# Designing a minibinder against phosphoribosylglycinamide formyltransferase 1

The target is phosphoribosylglycinamide formyltransferase 1 from Gammaproteobacteria, an enzyme of purine biosynthesis. The sequence used may cover only part of it.

Target sequence: MKKIVVLISGHGMNLQALIDACKSSYINAEIVGVFSNKSDAFGLQRAKSAGIFTALFCVATTPTTSTWIAILVMK

The site spans the target's first strand, the loop and helix that follow, and neighboring strands. The binder is a 93-residue protein of strands and helices.

Starting binder: GSLRELEIRGRRIRFFVDDENSEILLVLDMDSPEAGERVIRAMRRYVRRRRLSPEEFFLYLRNMEIRNIGNVSPEMLEIIEEFSAAITRVIFQ

Predicted complex (target, then binder):
């Protein structure tokens, strides 16, 4: 069984299709984590509703700017 | 790794596969192709400016996520490492 990690930025429409396909066994895979570069991405709600681990991911844009990730832990 | 595409229920889903034996697929579900490209370019720029090796970048991602979470369970650590490895493969291809 393949493991899937999804990076999202918004509505999560493809994420939702993958969630449904995994649940219905249309594909033999498990979504193990969903990571977003935007805290307000609705796809995070889709992942949480499906019981999938979610986290934020932020990318440094300059050498003088530190970046940090706010991680949302699944409960 | 190569970018591939498959269709699920009328949606074209793009993903990265490193080789046939890869247990992990990285899927990009961005609001636009440009948004995904911007994220990848930004990470590649960071790697280039800091002269990071793939191992150094993997550790950077993993350690940053662990530090932010705190009490990381073994199950959470596995997921964090899988994500960090998948991103690193994409950045250094």
């Amino acid at each position: 069984m393949k493991k899937i990690v999804v990076l999202i930025s918004g509505h999560g429409m493809n994420l939702q299709a993958l969630i449904d396909a995994c649940k219905s066994s249309y594909i033999n895979a498990e979504i193990v984590g969903v990571f977003s570069n935007k805290s307000d991405a609705f796809g995070l709600q889709r992942a949480k509703s499906a019981g999938i681990f979610t986290a934020l991911f932020c990318v440094a844009t300059t050498p003088t700017t530190s970046t940090w990730i706010a991680i949302l832990v699944m409960k | 790794g190569s970018l591939r595409e498959l269709e699920i229920r009328g949606r074209r889903i793009r993903f990265f596969v490193d080789d046939e034996n890869s247990e992990i697929l990285l899927v990009l579900d961005m609001d636009s192709p440009e948004a995904g490209e911007r994220v990848i370019r930004a990470m590649r720029r960071y790697v280039r400016r800091r002269r990071l090796s793939p191992e150094e970048f993997f550790l950077y991602l993993r350690n940053m996520e662990i530090r932010n979470i705190g009490n990381v369970s073994p199950e959470m650590l596995e997921i964090i490492e899988e994500f960090s490895a998948a991103i690193t493969r994409v950045i250094f291809q």

All structures and effects described here are computer predictions, and real binding may differ. Each variant is made from and compared with the parent, the best design so far. Replacements are always in the binder.

1. Binder L26, in strand 3, rests against target V5. Is L26G predicted to help or hurt? It hurts, and the variant cannot be placed reliably on the target. Glycine removes the hydrophobic side chain and loosens the backbone, either of which could unsettle this strand.

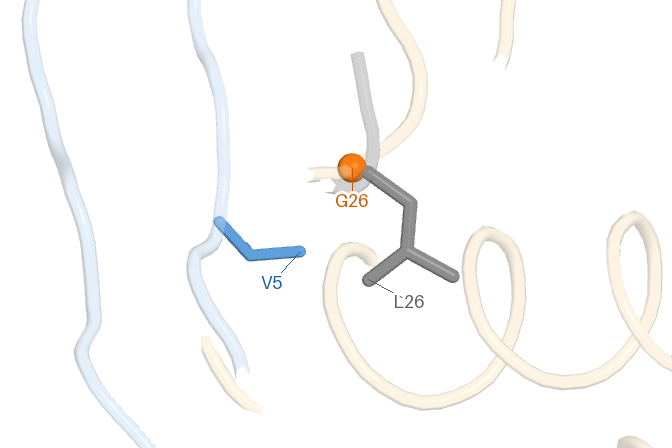
L26G beside target V5, with the old side chain gray, the new one orange and target residues blue, as in all the close-ups. Only one of the repeated predictions is pictured each time, with dashes for its possible hydrogen bonds; the text counts only contacts that most of the models share.

2. Binder V27, in strand 3, makes backbone hydrogen bonds with target V5 and L7, and its side chain meets target I4, V6 and L18. Does V27I affect predicted binding? It seems to: binding weakens, and no dependable complex emerges. Isoleucine is just one carbon larger, which suggests there is little spare room here.

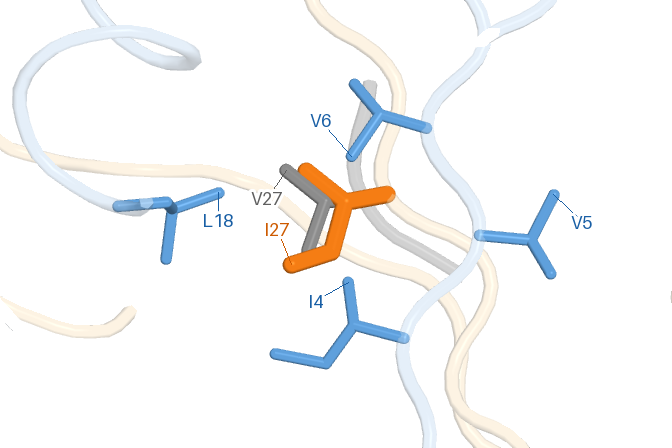
V27I with target I4, V5, V6 and L18.

3. Binder L25, in strand 3, pairs its backbone with target K3 and V5 and leans on target I4. Would the L25N variant be expected to bind less well than the parent? No, about as well, and the parent stays. N25 keeps the backbone bonds but loses the I4 contact, while binder R11 gains a hydrogen bond to target N14. The backbone probably matters more here than the side chain.

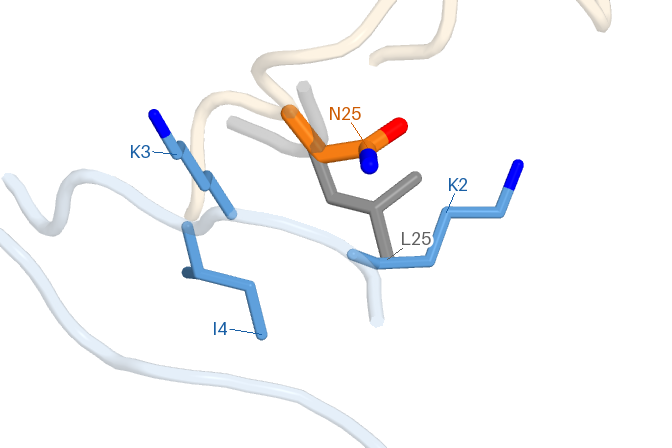
L25N with target K2, K3 and I4.

4. Binder D29, in strand 3, pairs with target L7 and S9, touches I8, G12 and N14, and hydrogen-bonds to the backbone of N14 and L15. Binder M30, in the next loop, lies against target L7, I8 and S9, and binder E65, in helix 2, grazes target F35 and F57. Is there any binding benefit from D29N, M30Q and E65D together? None: the set is a predicted liability, with no settled binding position. Losing the charge at 29 or the hydrophobic side chain at 30 could matter, but this variant cannot separate the causes.

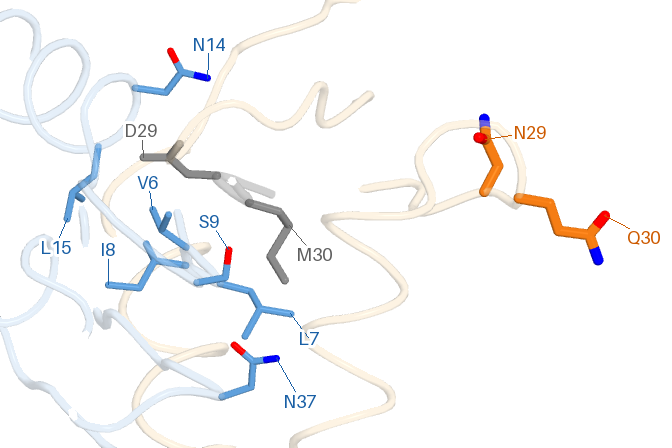
D29N and M30Q, laid onto the parent's pose, near target L7, I8, S9, N14 and L15.

5. Binder R11, in strand 2, touches target M13, V27 pairs with the target's first strand, and E65 skims target F35 and F57. Claim: R11K, V27P and E65D together make a better binder. Agree or disagree? Disagree; predicted binding is worse and the placement uncertain. Proline lacks the backbone NH used in strand pairing, making V27P a plausible cause, though it is not tested alone.

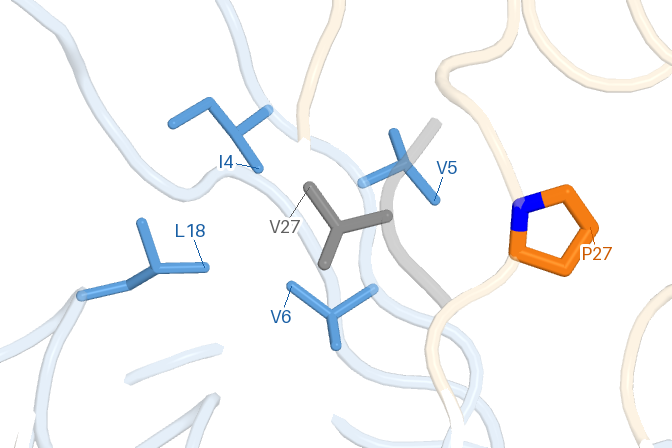
V27P, laid onto the parent's pose, with target I4, V5, V6 and L18.

6. Binder M76, in helix 3, sits against target F53. Does M76F help or hurt? Neither, by prediction, so the parent is kept. F76 touches the same target residue, suggesting that either hydrophobic side chain serves and an aromatic ring adds little.

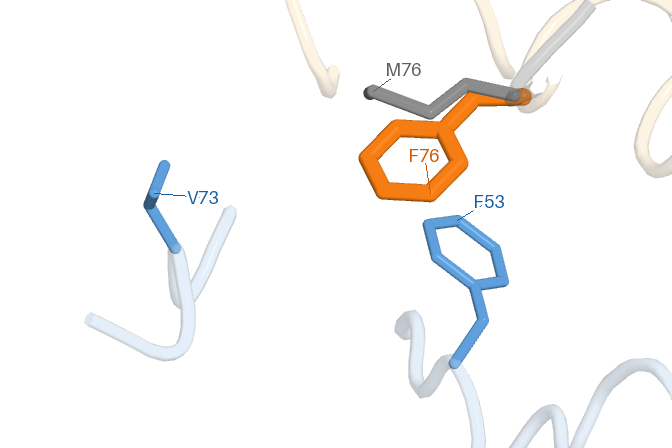
M76F with target F53 and V73.

7. Binder I69, in helix 2, only brushes target F53. Does I69F change how the binder is expected to bind? It seems to: binding weakens, with no trustworthy arrangement of the two chains. So faint a contact does not explain the loss, though the ring might crowd the binder's own helices.

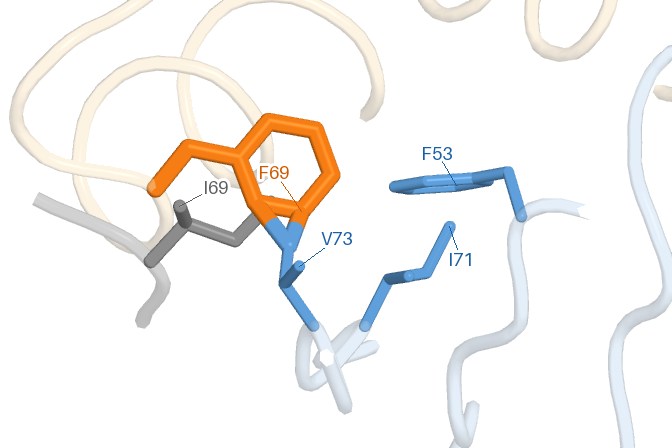
I69F with target F53, I71 and V73.

8. Binder E23, in the loop before strand 3, bonds backbone to backbone with target K3. Would the E23W variant bind less well than the parent? Yes, less well in the prediction, which leaves its position unresolved. Tryptophan could make the same backbone bond, so its bulk or the loss of negative charge near target K2 and K3 may be responsible.

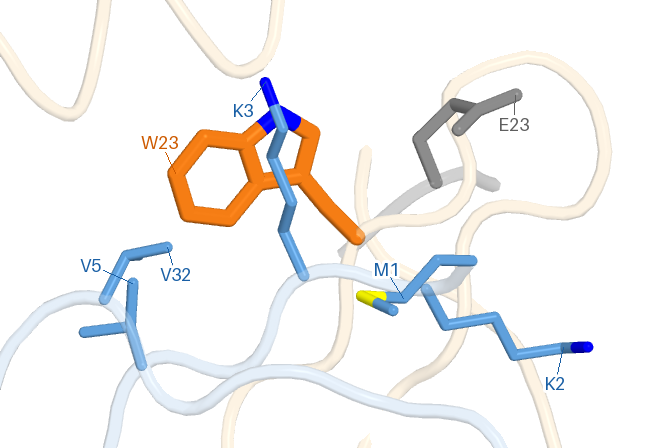
E23W with target M1, K2, K3, V5 and V32.

9. Binder E65, in helix 2, has only glancing contact with target F35 and F57. Is there any binding benefit from E65D alone? Yes, a predicted benefit, and this variant becomes the parent. D65 rests on target V73. Binder L25 gains contact with target K2, binder F57 meets target I69, and binder Y60 hydrogen-bonds to that isoleucine's backbone. The shorter side chain may let the target's C-terminal stretch settle against helix 2. The losses in variants 4 and 5 therefore probably come from their other replacements.

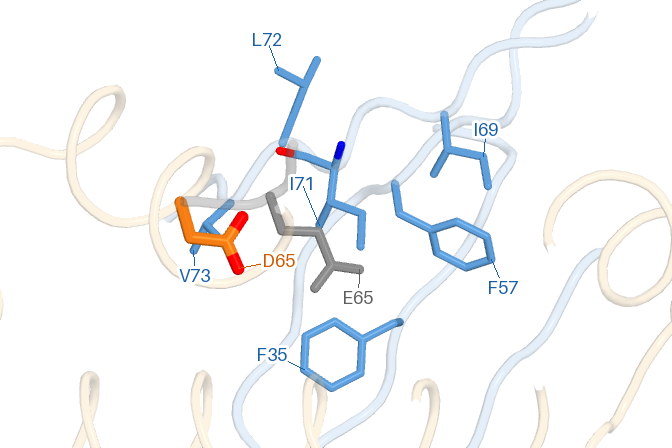
E65D with target F35, F57, I69, I71, L72 and V73.

10. Binder E23 still shares a backbone hydrogen bond with target K3. Claim: the E23R variant is a better binder than the parent. Agree or disagree? Disagree; it is predicted to bind far worse and cannot be positioned with confidence. Arginine brings positive charge near target K2 and K3. Together with E23W, this suggests a preference for an acidic or less bulky residue.

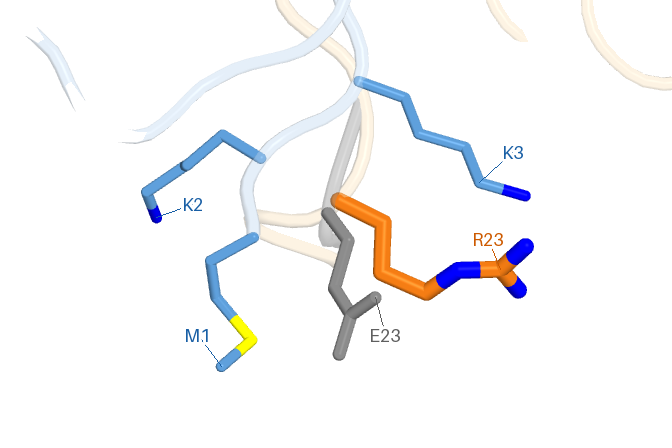
E23R with target M1, K2 and K3.

11. Binder V27 pairs with target V5 and L7, while in helix 2 binder M64 touches target A70 and binder I69 touches target V73. Do V27P, M64L and I69V together help or hurt? They hurt predicted binding badly, leaving no credible complex. As in variant 5, proline probably interrupts the strand pairing, but the helix replacements may contribute.

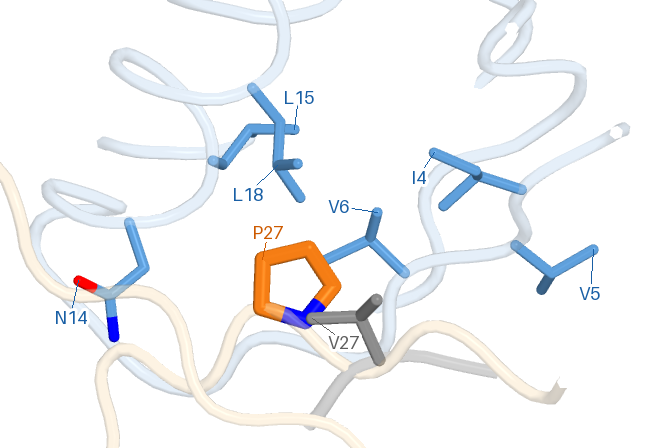
V27P, laid onto the parent's pose, with target I4, V5, V6, N14, L15 and L18.

12. Binder V39, in helix 1, is just within reach of target N37 and V59. Does V39H affect predicted binding? It seems to: binding weakens sharply, and the placement becomes unreliable. The sparse contacts offer little explanation. A larger, polar ring may fit poorly in this particular parent.

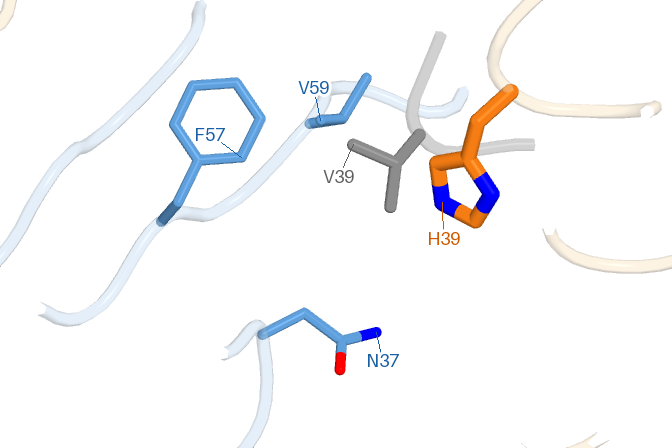
V39H with target N37, F57 and V59.

13. Binder L25 pairs with target K3 and V5 and touches K2 and I4. Binder A42, in helix 1, grazes target V59 and T67, and binder F57, in helix 2, meets target I69. Would a variant with L25P, A42S and F57Y bind less well than the parent? Yes, far less well by prediction, with no clear binding position. Asparagine preserves the backbone bonds at 25, whereas proline cannot donate one. That is a likely cause, although the two added hydroxyls are not ruled out.

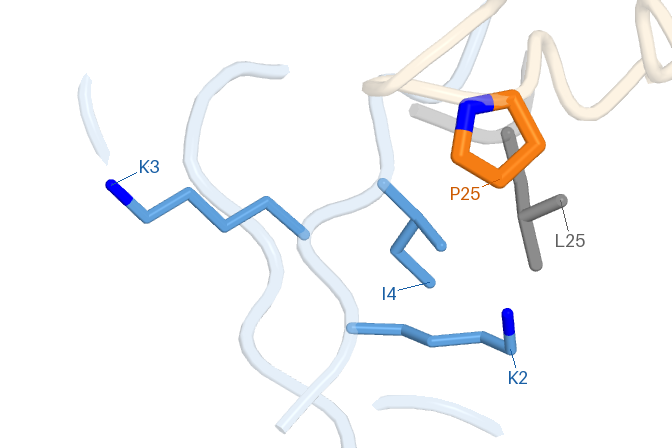
L25P with target K2, K3 and I4.

14. Binder D65 lies against target V73. Is there any binding benefit from D65K? None; it is a predicted liability, and the binder's location is left in doubt. Aspartate outperforms both glutamate and lysine, so a long, charged side chain may be awkward in these hydrophobic surroundings.

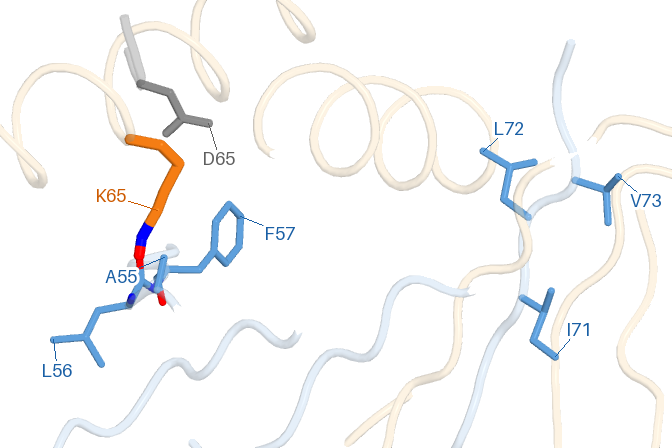
D65K with target A55, L56, F57, I71, L72 and V73.

15. Binder D31, in the loop after strand 3, hydrogen-bonds through its backbone to target S9. Claim: the D31G variant is a better binder. Agree or disagree? Disagree; predicted binding is worse. G31 hardly reaches S9, which now bonds to the backbone of binder M30, and binder L26 gains contact with target L7. Binder Y46, F57 and Y60 all lose their hold on target I69. A more flexible loop may shift the binder enough to disturb that distant patch.

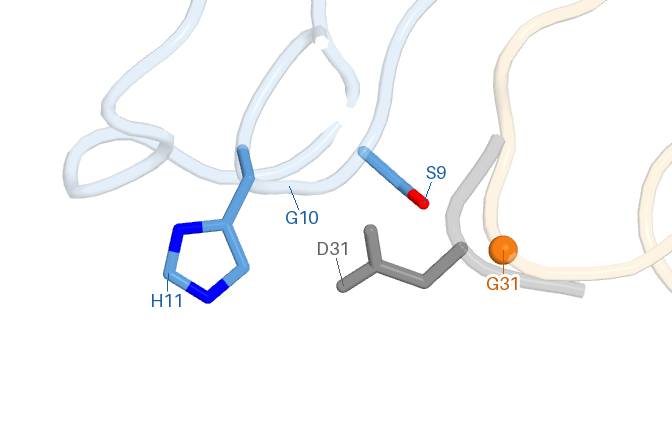
D31G with target S9, G10 and H11.

16. Binder D29 pairs with target L7 and S9 and hydrogen-bonds to the backbone of target N14 and L15, near the start of a helix. Does D29T help or hurt? It hurts predicted binding greatly, and no convincing complex forms. A carboxylate suits the exposed NH groups at a helix's start, and neutral threonine probably cannot stand in for it. The loss in variant 4, which includes D29N, fits this reading.

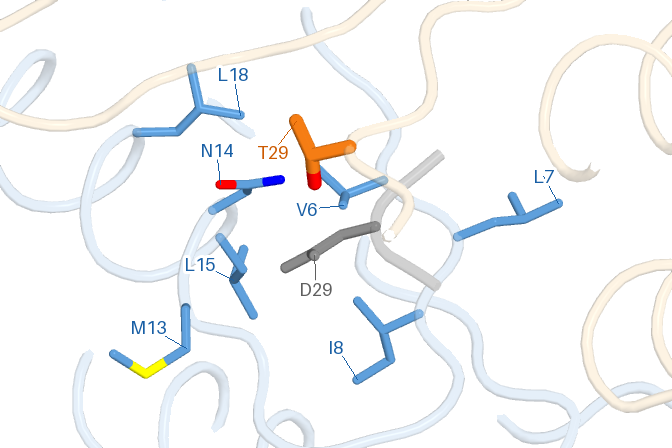
D29T, laid onto the parent's pose, with target L7, I8, M13, N14 and L15.

17. Binder V27 pairs with the target's first strand and touches target I4, V6 and L18. Binder V39 skims target N37 and V59, and binder D65 touches target V73. Do V27T, V39H and D65M together affect predicted binding? They seem to: binding improves, and all three pass into the new parent. T27, about valine's size, keeps the backbone bonds and the V6 contact. H39 hydrogen-bonds to target N37 and rests on V59, while M65, long but uncharged, meets hydrophobic target F35 and I71. Binder L61 gains contact with target F57, but binder L25 loses target I4, and binder M43 and Y60 lose target I69. No single replacement can take the credit. V39H alone is strongly harmful in the same parent, so its effect evidently depends on its companions.

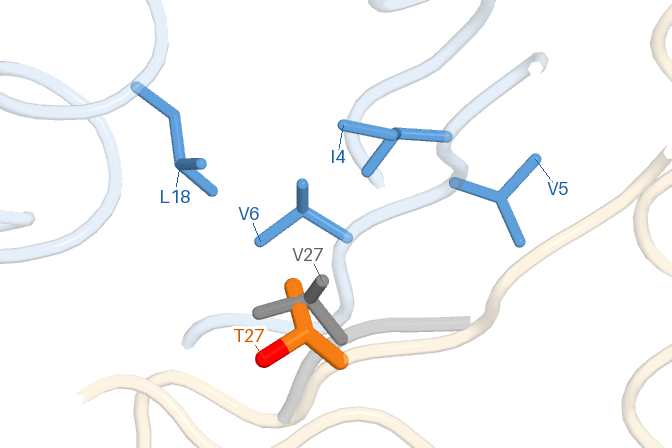
V27T with target I4, V5, V6 and L18.

18. Binder E82, in helix 3, lies along target K3 and forms a salt bridge with it. Would the E82D variant be expected to bind less well than the parent? No, it would bind far better, and it is kept. D82 retains the salt bridge without lying along the lysine. The shorter side chain may hold the charge pair more neatly, but the contacts do not explain so large a gain.

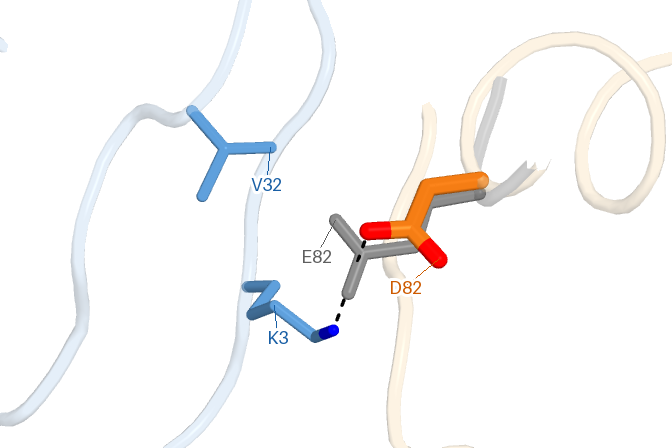
E82D with target K3 and V32.

Variant 18 is the best design overall. It differs from the start by V27T, V39H, E65M (by way of aspartate) and E82D. It is predicted to bind far better than the starting binder, with a confidently modelled interface.

Final binder: GSLRELEIRGRRIRFFVDDENSEILLTLDMDSPEAGERHIRAMRRYVRRRRLSPEEFFLYLRNMMIRNIGNVSPEMLEIIEDFSAAITRVIFQ

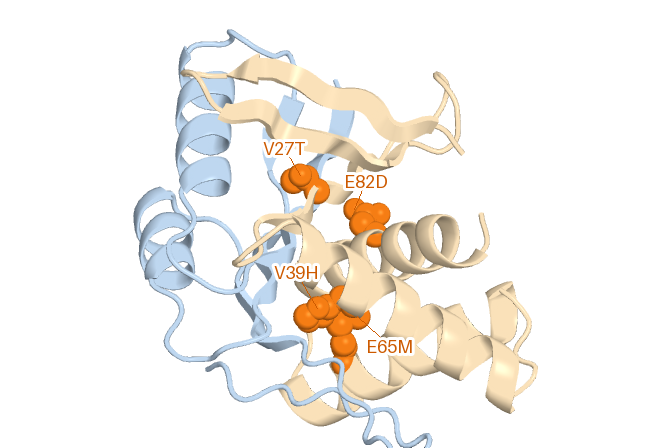
The final complex, with the target pale blue, the binder pale orange and side chains that differ from the start as orange spheres.

The predictions favor a binder that extends the target's sheet, with the backbones of binder residues 23, 25, 27 and 29 pairing along target K3 to S9. Leucine is preferred to glycine at binder 26, position 27 suits a small branched residue such as valine or threonine, and position 25 tolerates asparagine. Aspartate is favored at 29, facing the start of the target's helix, and at 31, where the final design bonds to target S9 and K38.

Around target K3, the predictions favor acidic binder residues, with glutamate at 23 and especially aspartate at 82. Glutamate at 78 also forms a salt bridge there. Hydrophobic binder residues 43, 61, 76, 79 and 83 cover target V5, F35, F53 and F57, and either methionine or phenylalanine serves at 76. Aspartate at 65 improves on glutamate, while methionine at 65 and histidine at 39 are supported only in combination with each other and T27.

The predictions argue against proline in the pairing strand, although it is tested only alongside other replacements. They also disfavor glycine at 26 or 31, isoleucine at 27, threonine at 29, tryptophan or arginine at 23, lysine at 65, phenylalanine at 69, and histidine introduced alone at 39.